# Designing an antibody against RusA

The surface covered by this antibody Fv was built mainly from β-strands, with a helix and loops alongside, and it mixed charged side chains with hydrophobic patches. The target was endodeoxyribonuclease RusA from Cellulosilyticum. All structures were computed, and the effect of each replacement was inferred from the modelled interface rather than measured.

Target sequence: MAIRFTVPGEPKGKARPRVFNQGGKSHAMTPQDTLSYESLVKWVFTNTMEARKLQGEIEAKIVAMYPIPKAMTKKNRQLIDEGKLHPTKKPDLDNVAKIILDSLNKVAFDDDSQVTRLIVEKHFSDNPRVEVTLIERFEKK

Starting antibody: VH: EVQLQESGAELMKPGASVKISCKATGYTDEHLFIEWIKQRPGHSLEWIGEIIVSLGSTYYNEKVKGKVTFTADASSNTAYMQLSSLTSEDSAVYYCARSDFTTLYWGQGTTLTVSS VL: DIELTQSPATLSVTPGDSVSLSCRASQSIYTNLHWYQQKSHESPRLLIKYANERASGIPSRFSGSGSGTDFTLSINSVETEDFGVYFCQQSRKKPLTFGGGTKLDIK

Predicted complex (target, then binder):
């Protein structure tokens, strides 16, 4: 059983709560913009072909497509076309995976602990997006 | 660059079975998704179903249940479609296509002719 | 199943003309619509994916638009190599379904 979908737009990452020390006190905050992206991911999934809640072990592949900087040299553009040059800018891949998997909790699966294999990659693209593949390897009843 | 090569044209009699192959070359990802599509003159294209070559997992269009069987050889990146109990309505061009998030990259097609 | 209705069935034009081909879905498919070109005795070739995104190597005279149920493929300044059949395909829901095609003929 495989479910494949594409989240449009530049990859976003799950912002981790930050602890700020101001006058000897610690504070935590969650950026508001991650809630909007999570809603998009959930909406795209629920409108995806064959979308359903998966019950078994899941293999997840997440491919984040980052925009190509306009100031890219001809040499570097050729390296991108050859698949040899990859993005080294934020969001970090672990944060991209986190926001995608968190958005799918209770919708694509009960808990992301069901994910037993996770593959996450960065690439440049003229069409920024996040491609997600979920494969249920062993169905549980 | 990924290329799909289908088996050659087939001339068959009613009631026979035929097995069409689709070999992918240049494919480097773990999971190859192969879609099968039927094209008859005067009819819309018909999606037959899909197979994940690495896993052997299949999905069939409800309209072809009992008619079609998909198999695969993961070591050679080859998908197979078997059609059984052939009739003249099975005469068509059969395409295999690699799907990349449900967009299709087509092989050259296999012409099947069923006549008595 | 989601039906795709293409119009017109045949379109006769002179090279240099600009044309628009229609594909209409029986229910919303958002932007999950793709366009293919099939020339005589050839396999289909992907032109446009996800309503408006040109596939690699496709000339800029081809463009796509639409969402929901109404979609358009536009060809600016038709060239002789563009004659053939064009069809749409939806990927919102299984079974995958295809339009009946529009034949682009030389006048």
């Amino acid at each position: 059983m495989a479910i494949r979908f594409t989240v449009p737009g530049e990859p976003k990452g799950k912002a981790r709560p930050r602890v700020f020390n101001q006058g000897g006190k610690s504070h935590a905050m969650t950026p508001q913009d991650t809630l909007s992206y999570e809603s998009l991911v959930k909406w795209v999934f629920t409108n995806t072909m064959e979308a359903r809640k998966l019950q078994g072990e899941i293999e997840a592949k997440i491919v984040a497509m980052y925009p190509i900087p306009k100031a890219m040299t001809k040499k570097n553009r050729q390296l991108i076309d050859e698949g040899k040059l990859h993005p080294t800018k934020k969001p970090d891949l672990d944060n991209v995976a986190k926001i995608i998997l968190d958005s799918l909790n209770k919708v694509a699966f009960d808990d992301d602990s069901q994910v037993t294999r996770l593959i996450v990659e960065k690439h440049f693209s003229d069409n920024p997006r996040v491609e997600v593949t979920l494969i249920e390897r062993f169905e549980k009843k | 660059e990924v290329q799909l090569q289908e088996s050659g044209a087939e001339l068959m009699k009613p009631g026979a079975s035929v097995k069409i192959s689709c070999k992918a070359t240049g494919y480097t990802d773990e999971h190859l998704f192969i879609e099968w599509i039927k094209q008859r003159p005067g009819h819309s294209l018909e999606w037959i179903g899909e197979i994940i070559v690495s896993l052997g997992s299949t999905y069939y269009n409800e309209k072809v249940k009992g008619k079609v069987t998909f198999t695969a050889d993961a070591s050679s990146n080859t998908a197979y479609m078997q059609l059984s109990s052939l009739t003249s309505e099975d005469s068509a061009v059969y395409y295999c296509a690699r799907s990349d998030f449900t967009t299709l990259y087509w092989g050259q097609g296999t012409t099947l002719t069923v006549s008595s | 199943d989601i039906e795709l209705t293409q119009s017109p069935a045949t379109l006769s034009v002179t090279p240099g003309d600009s044309v628009s081909l229609s594909c209409r879905a029986s229910q919303s498919i958002y932007t999950n619509l793709h366009w293919y070109q099939q020339k005589s005795h050839e396999s289909p070739r992907l032109l446009i994916k996800y309503a408006n995104e040109r596939a690699s190597g496709i000339p800029s005279r081809f463009s796509g638009s639409g969402s929901g149920t109404d979609f358009t493929l536009s060809i600016n300044s038709v060239e002789t190599e563009d004659f053939g059949v064009y069809f749409c395909q939806q990927s919102r829901k299984k079974p995958l379904t295809f339009g009946g095609g529009t034949k682009l003929d030389i006048k």

Residues are numbered sequentially along each chain, without an antibody numbering scheme. Each trial made one replacement in the current lead, the best design up to that point, and was compared with it.

## Trial 1: Heavy-chain F33→D

With heavy-chain F33→D, in CDR-H1, predicted affinity fell. The phenylalanine had rested against target A2 and R4. Aspartate might seem a natural partner for that arginine, but the variant could not be placed reliably on the target. Loss of the ring's packing was a plausible cause, and the starting design remained the current lead.

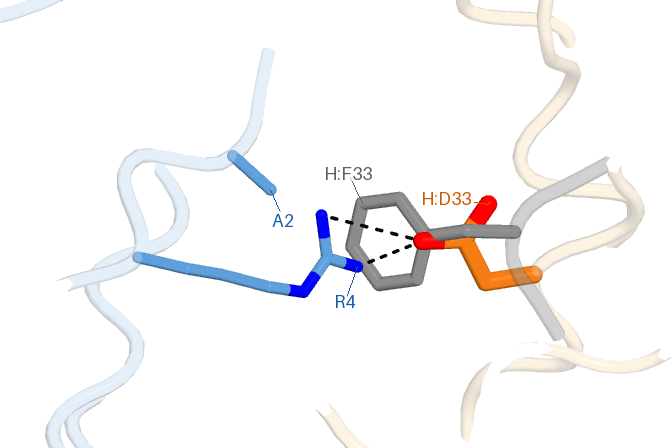
Heavy-chain F33→D is shown with the old side chain in gray, the new one in orange, and target A2 and R4 in blue. Throughout, dashed lines are the polar contacts of just the one model drawn; the description keeps to bonds found in a majority of the models.

## Trial 2: Light-chain Y30→L

Light-chain Y30→L, in CDR-L1, raised predicted affinity and was carried forward. Tyrosine had lain against target W43 on the helix, whereas leucine met target P8, a nonpolar ring suited to an aliphatic neighbour. Light-chain N52 and R92 gained hydrogen bonds to target N127 and T48, respectively, while heavy-chain Y59 lost its packing against target E50. The benefit may therefore have involved adjustments across the interface.

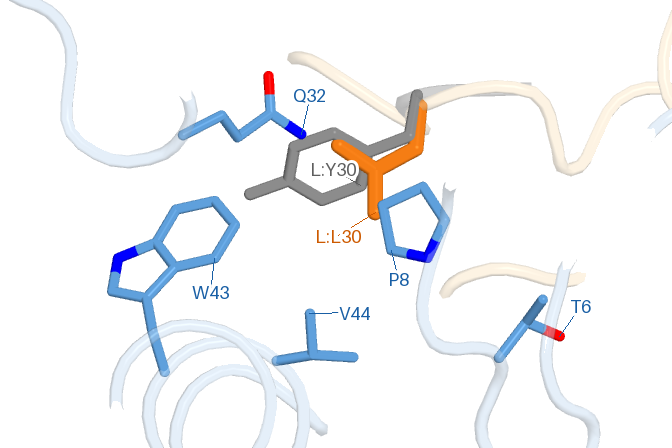
Light-chain Y30→L is shown with target T6, P8, Q32, W43 and V44, with the old binder laid onto the new pose.

## Trial 3: Heavy-chain E50→Q

The predicted effect of heavy-chain E50→Q, in CDR-H2, was negative, so glutamate stayed. Its salt bridge to target R4 gave way to a glancing contact, and light-chain hydrogen bonds to target T6, N127 and the N47 backbone disappeared. Since glutamine has nearly the same shape as glutamate, the charge was probably what mattered.

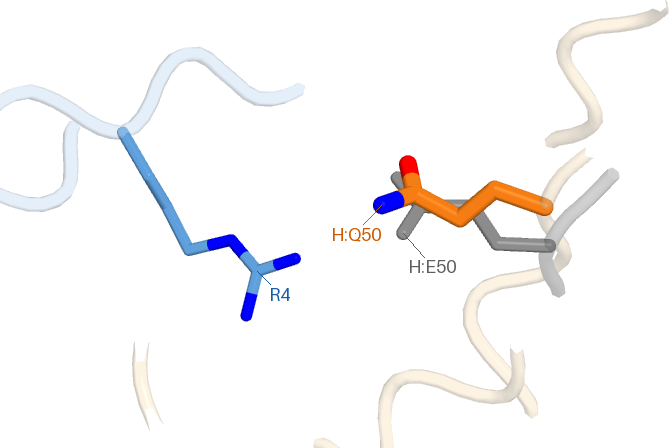
Heavy-chain E50→Q is shown beside target R4.

## Trial 4: Heavy-chain F101→H

Heavy-chain F101→H, in CDR-H3, was expected to help and became part of the current lead. Phenylalanine had packed against target R4, F5, E131 and V132. Histidine preserved most of that packing and added hydrogen bonds to target T6, T133 and the F5 backbone. A ring carrying polar nitrogens seemed a better match for strands with exposed hydroxyl and backbone groups. Light-chain hydrogen bonds also rearranged, with Y50 taking over from N32 at target T6.

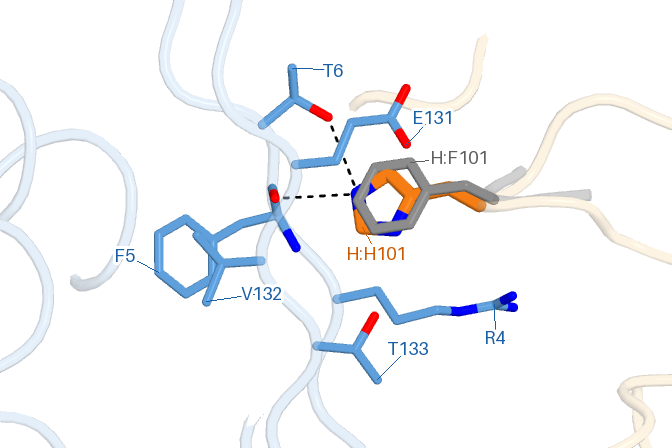
Heavy-chain F101→H is shown among target R4, F5, T6, E131, V132 and T133.

## Trial 5: Light-chain E53→G

After light-chain E53→G, in CDR-L2, predicted affinity fell sharply, and the variant was dropped. Glutamate had formed a salt bridge with target R129 and a hydrogen bond with target S125. Glycine, lacking a side chain, held no consistent contact. Heavy-chain H101 also lost interactions with target R4, F5 and T6, suggesting that the glutamate helped position the whole Fv.

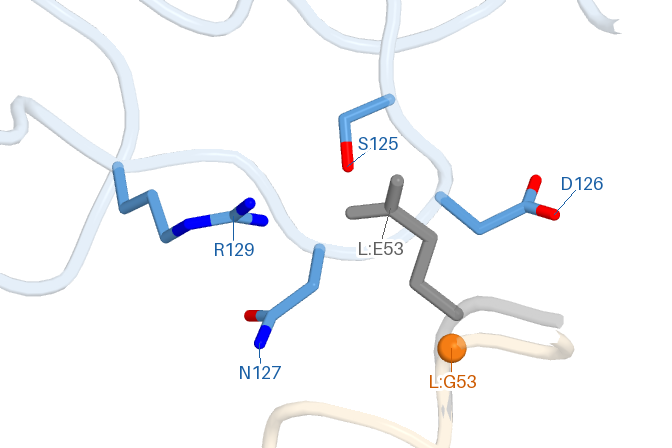
Light-chain E53→G is shown near target S125, D126, N127 and R129.

## Trial 6: Light-chain Y50→R

Light-chain Y50→R, in CDR-L2, had a strongly negative predicted effect and was discarded. Tyrosine had nestled against target T6, N127 and R129, hydrogen bonding to T6 and, through its own backbone, to N127. Arginine gave up these contacts and brought a positive charge close to target R129. Repulsion probably compounded the lost packing, and heavy-chain H101 lost contacts as well.

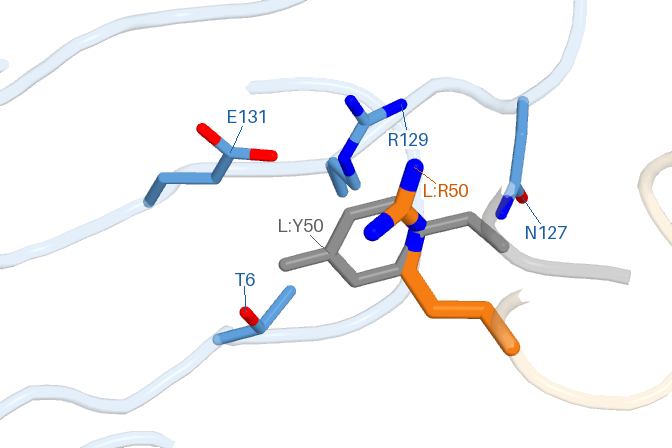
Light-chain Y50→R is shown with target T6, N127, R129 and E131.

## Trial 7: Light-chain K94→R

Light-chain K94→R, in CDR-L3, was expected to hurt, so lysine was retained. Lysine had packed against target M49 and E50 and formed a salt bridge with the latter. Arginine still touched target E50, but lost the salt bridge and the methionine contact. Both sat near the positive charge of target R4. The broader guanidinium group apparently fitted this loop less well, despite carrying the same charge.

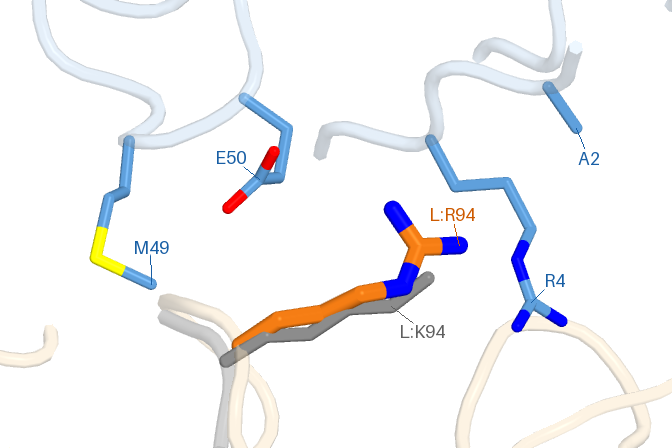
Light-chain K94→R is shown with target A2, R4, M49 and E50.

## Trial 8: Light-chain E53→Q

Light-chain E53→Q brought a large fall in predicted affinity and was not kept. Although glutamine can form hydrogen bonds, it lost the bond to target S125 along with the salt bridge to target R129. Heavy-chain H101 and light-chain Y50 also lost their hydrogen bonds to target T6. Together with the glycine result, this pointed to a need for negative charge.

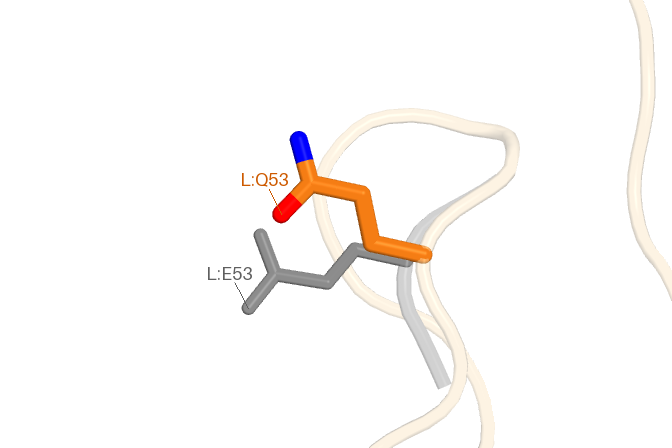
Light-chain E53→Q is shown with the old binder laid onto the new pose and no target residue close enough to be drawn.

## Trial 9: Light-chain L30→F

Light-chain L30→F left predicted affinity about the same, and leucine stayed. In the current lead, leucine touched both target P8 and W43. Phenylalanine kept these contacts and reached target V44 without evident benefit. Because an aromatic ring was tolerated, tyrosine's earlier disadvantage may have come from its hydroxyl, although that comparison was made in a different background.

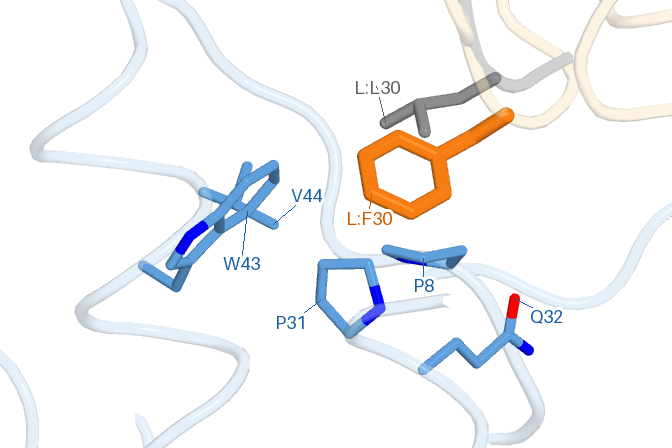
Light-chain L30→F is shown among target P8, P31, Q32, W43 and V44.

## Trial 10: Heavy-chain I52→L

With heavy-chain I52→L, in CDR-H2, predicted affinity rose, and the variant became the current lead. Isoleucine had only grazed target A2, while leucine settled against target I135. Moving the branch farther from the backbone probably let the same hydrophobic bulk reach a better partner. Elsewhere, light-chain N52 exchanged a hydrogen bond to target N127 for packing against target D126.

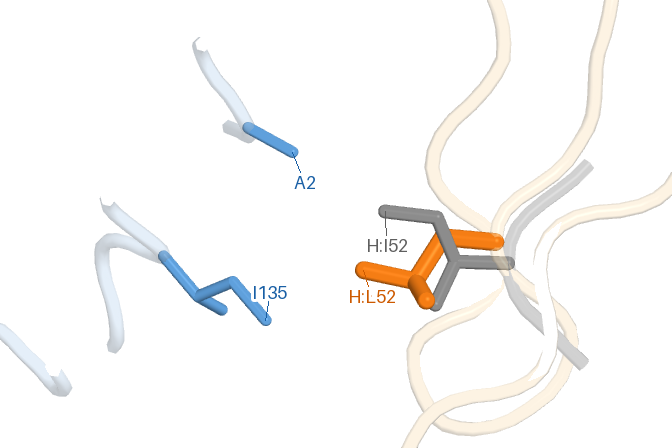
Heavy-chain I52→L is shown with target A2 and I135.

## Trial 11: Heavy-chain S99→W

Heavy-chain S99→W, in CDR-H3, was expected to hurt severely and was rejected. Serine had hydrogen bonded to target R4, which was also surrounded by heavy-chain F33, E35, E50 and H101. No dependable model of the variant complex emerged. The bulky indole may have crowded this site while removing the serine's hydrogen bond.

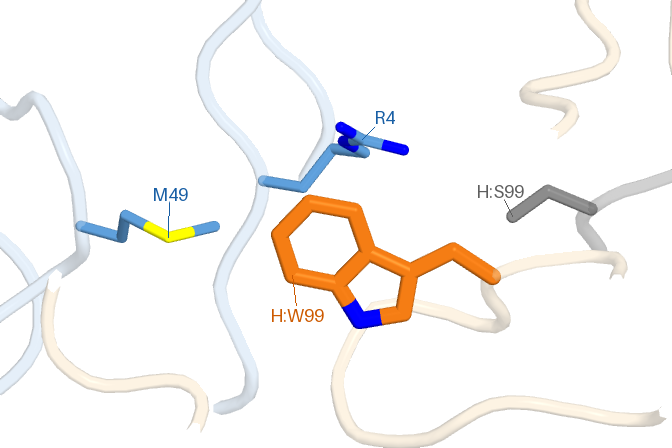
Heavy-chain S99→W is shown with target R4 and M49.

## Trial 12: Light-chain N32→Q

The predicted effect of light-chain N32→Q, in CDR-L1, was roughly neutral, leaving the current lead unchanged. Both amides merely brushed target T6, so the extra methylene appeared to bring no useful contact within reach.

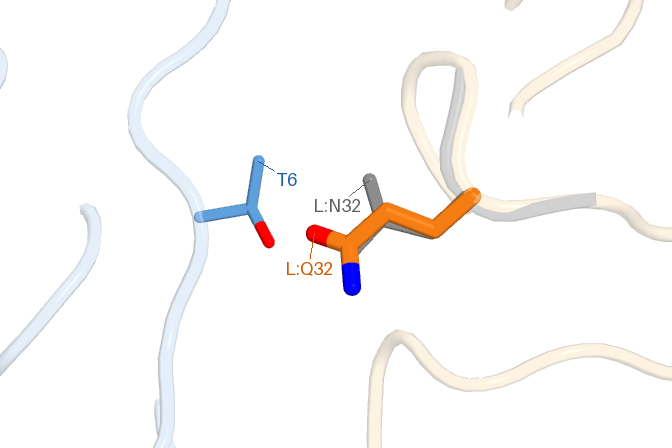
Light-chain N32→Q is shown beside target T6.

## Trial 13: Heavy-chain H31→N

After heavy-chain H31→N, in CDR-H1, predicted affinity held about level, and histidine was kept. Asparagine reproduced both the hydrogen bond to target E59 and the packing against target I135, so a ring seemed unnecessary here. A new contact between heavy-chain L55 and target R137 brought no clear net gain.

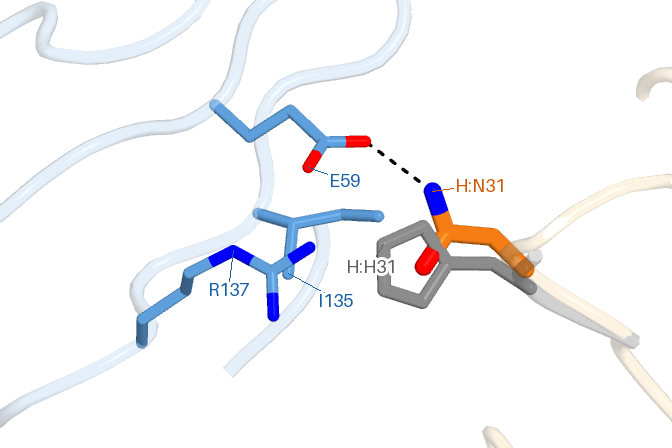
Heavy-chain H31→N is shown with target E59, I135 and R137.

## Trial 14: Light-chain K93→R

Light-chain K93→R, in CDR-L3, was expected neither to help nor to hurt and was not adopted. Lysine had scarcely reached target N47, whereas arginine hydrogen bonded to that residue's backbone and lay against target M49. The contacts did not explain why these additions made so little difference.

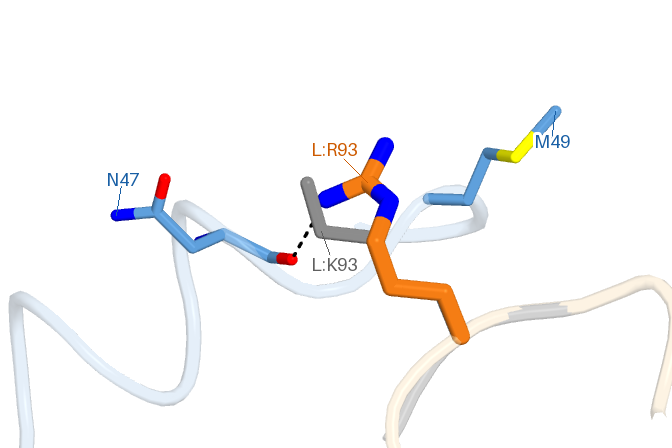
Light-chain K93→R is shown near target N47 and M49.

## Trial 15: Heavy-chain F33→L

With heavy-chain F33→L, predicted affinity fell steeply, so phenylalanine stayed. The ring had covered target A2 and R4, but the leucine variant's placement was too uncertain to assign contacts. Neither aspartate nor leucine had substituted successfully, suggesting that this position needed a broad aromatic face, which can lie flat against an arginine.

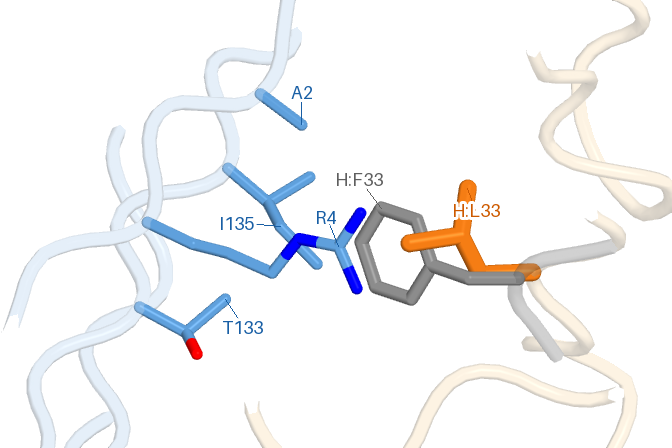
Heavy-chain F33→L is shown with target A2, R4, T133 and I135, with the variant laid onto the earlier design's pose.

## Trial 16: Heavy-chain T102→E

Heavy-chain T102→E, in CDR-H3, left predicted affinity essentially unchanged and was not carried forward. Threonine had made marginal contact with target R4, while glutamate hydrogen bonded to target T6. The heavy-chain H101 backbone gained a hydrogen bond to target R4, and heavy-chain D100 no longer sat near the like charge of target E131. These changes looked favorable, leaving the neutral outcome unexplained.

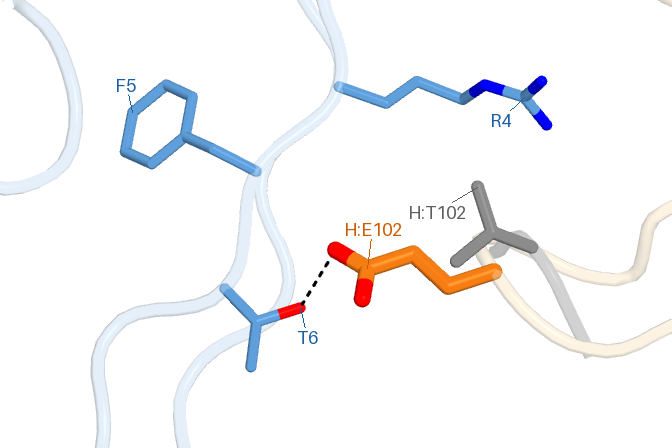
Heavy-chain T102→E is shown with target R4, F5 and T6.

## The best design

The best design combined light-chain Y30→L with heavy-chain F101→H and I52→L. Its predicted affinity was far above that of the start, and its interface was modelled with confidence.

Final antibody: VH: EVQLQESGAELMKPGASVKISCKATGYTDEHLFIEWIKQRPGHSLEWIGEILVSLGSTYYNEKVKGKVTFTADASSNTAYMQLSSLTSEDSAVYYCARSDHTTLYWGQGTTLTVSS VL: DIELTQSPATLSVTPGDSVSLSCRASQSILTNLHWYQQKSHESPRLLIKYANERASGIPSRFSGSGSGTDFTLSINSVETEDFGVYFCQQSRKKPLTFGGGTKLDIK

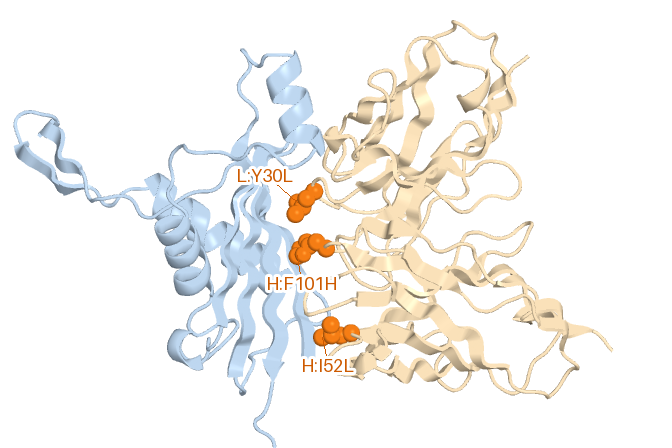
The whole final complex is shown with the target in pale blue, the binder in pale orange, and side chains that differ from the start as orange spheres.

## What this target wants from a binder

The predictions favored acidic partners for two target arginines. Target R4 paired with heavy-chain E50 and the unvaried E35, with an aromatic ring at heavy-chain 33 and a small hydrogen-bonding residue at heavy-chain 99 completing the site. Target R129 paired with light-chain E53 and lay against the ring of light-chain Y50.

Around these anchors, the models preferred histidine's polar ring at heavy-chain 101, leucine at heavy-chain 52 against target I135, leucine or phenylalanine at light-chain 30 beside target P8 and W43, and lysine at light-chain 94 opposite target E50.

The predictions argued against neutralizing heavy-chain E50 or light-chain E53, removing the ring at heavy-chain 33, putting bulk at heavy-chain 99, or placing arginine at light-chain 50 or 94. Heavy-chain 31 and 102 and light-chain 32 and 93 tolerated the replacements tried, but extra contacts there did not raise predicted affinity.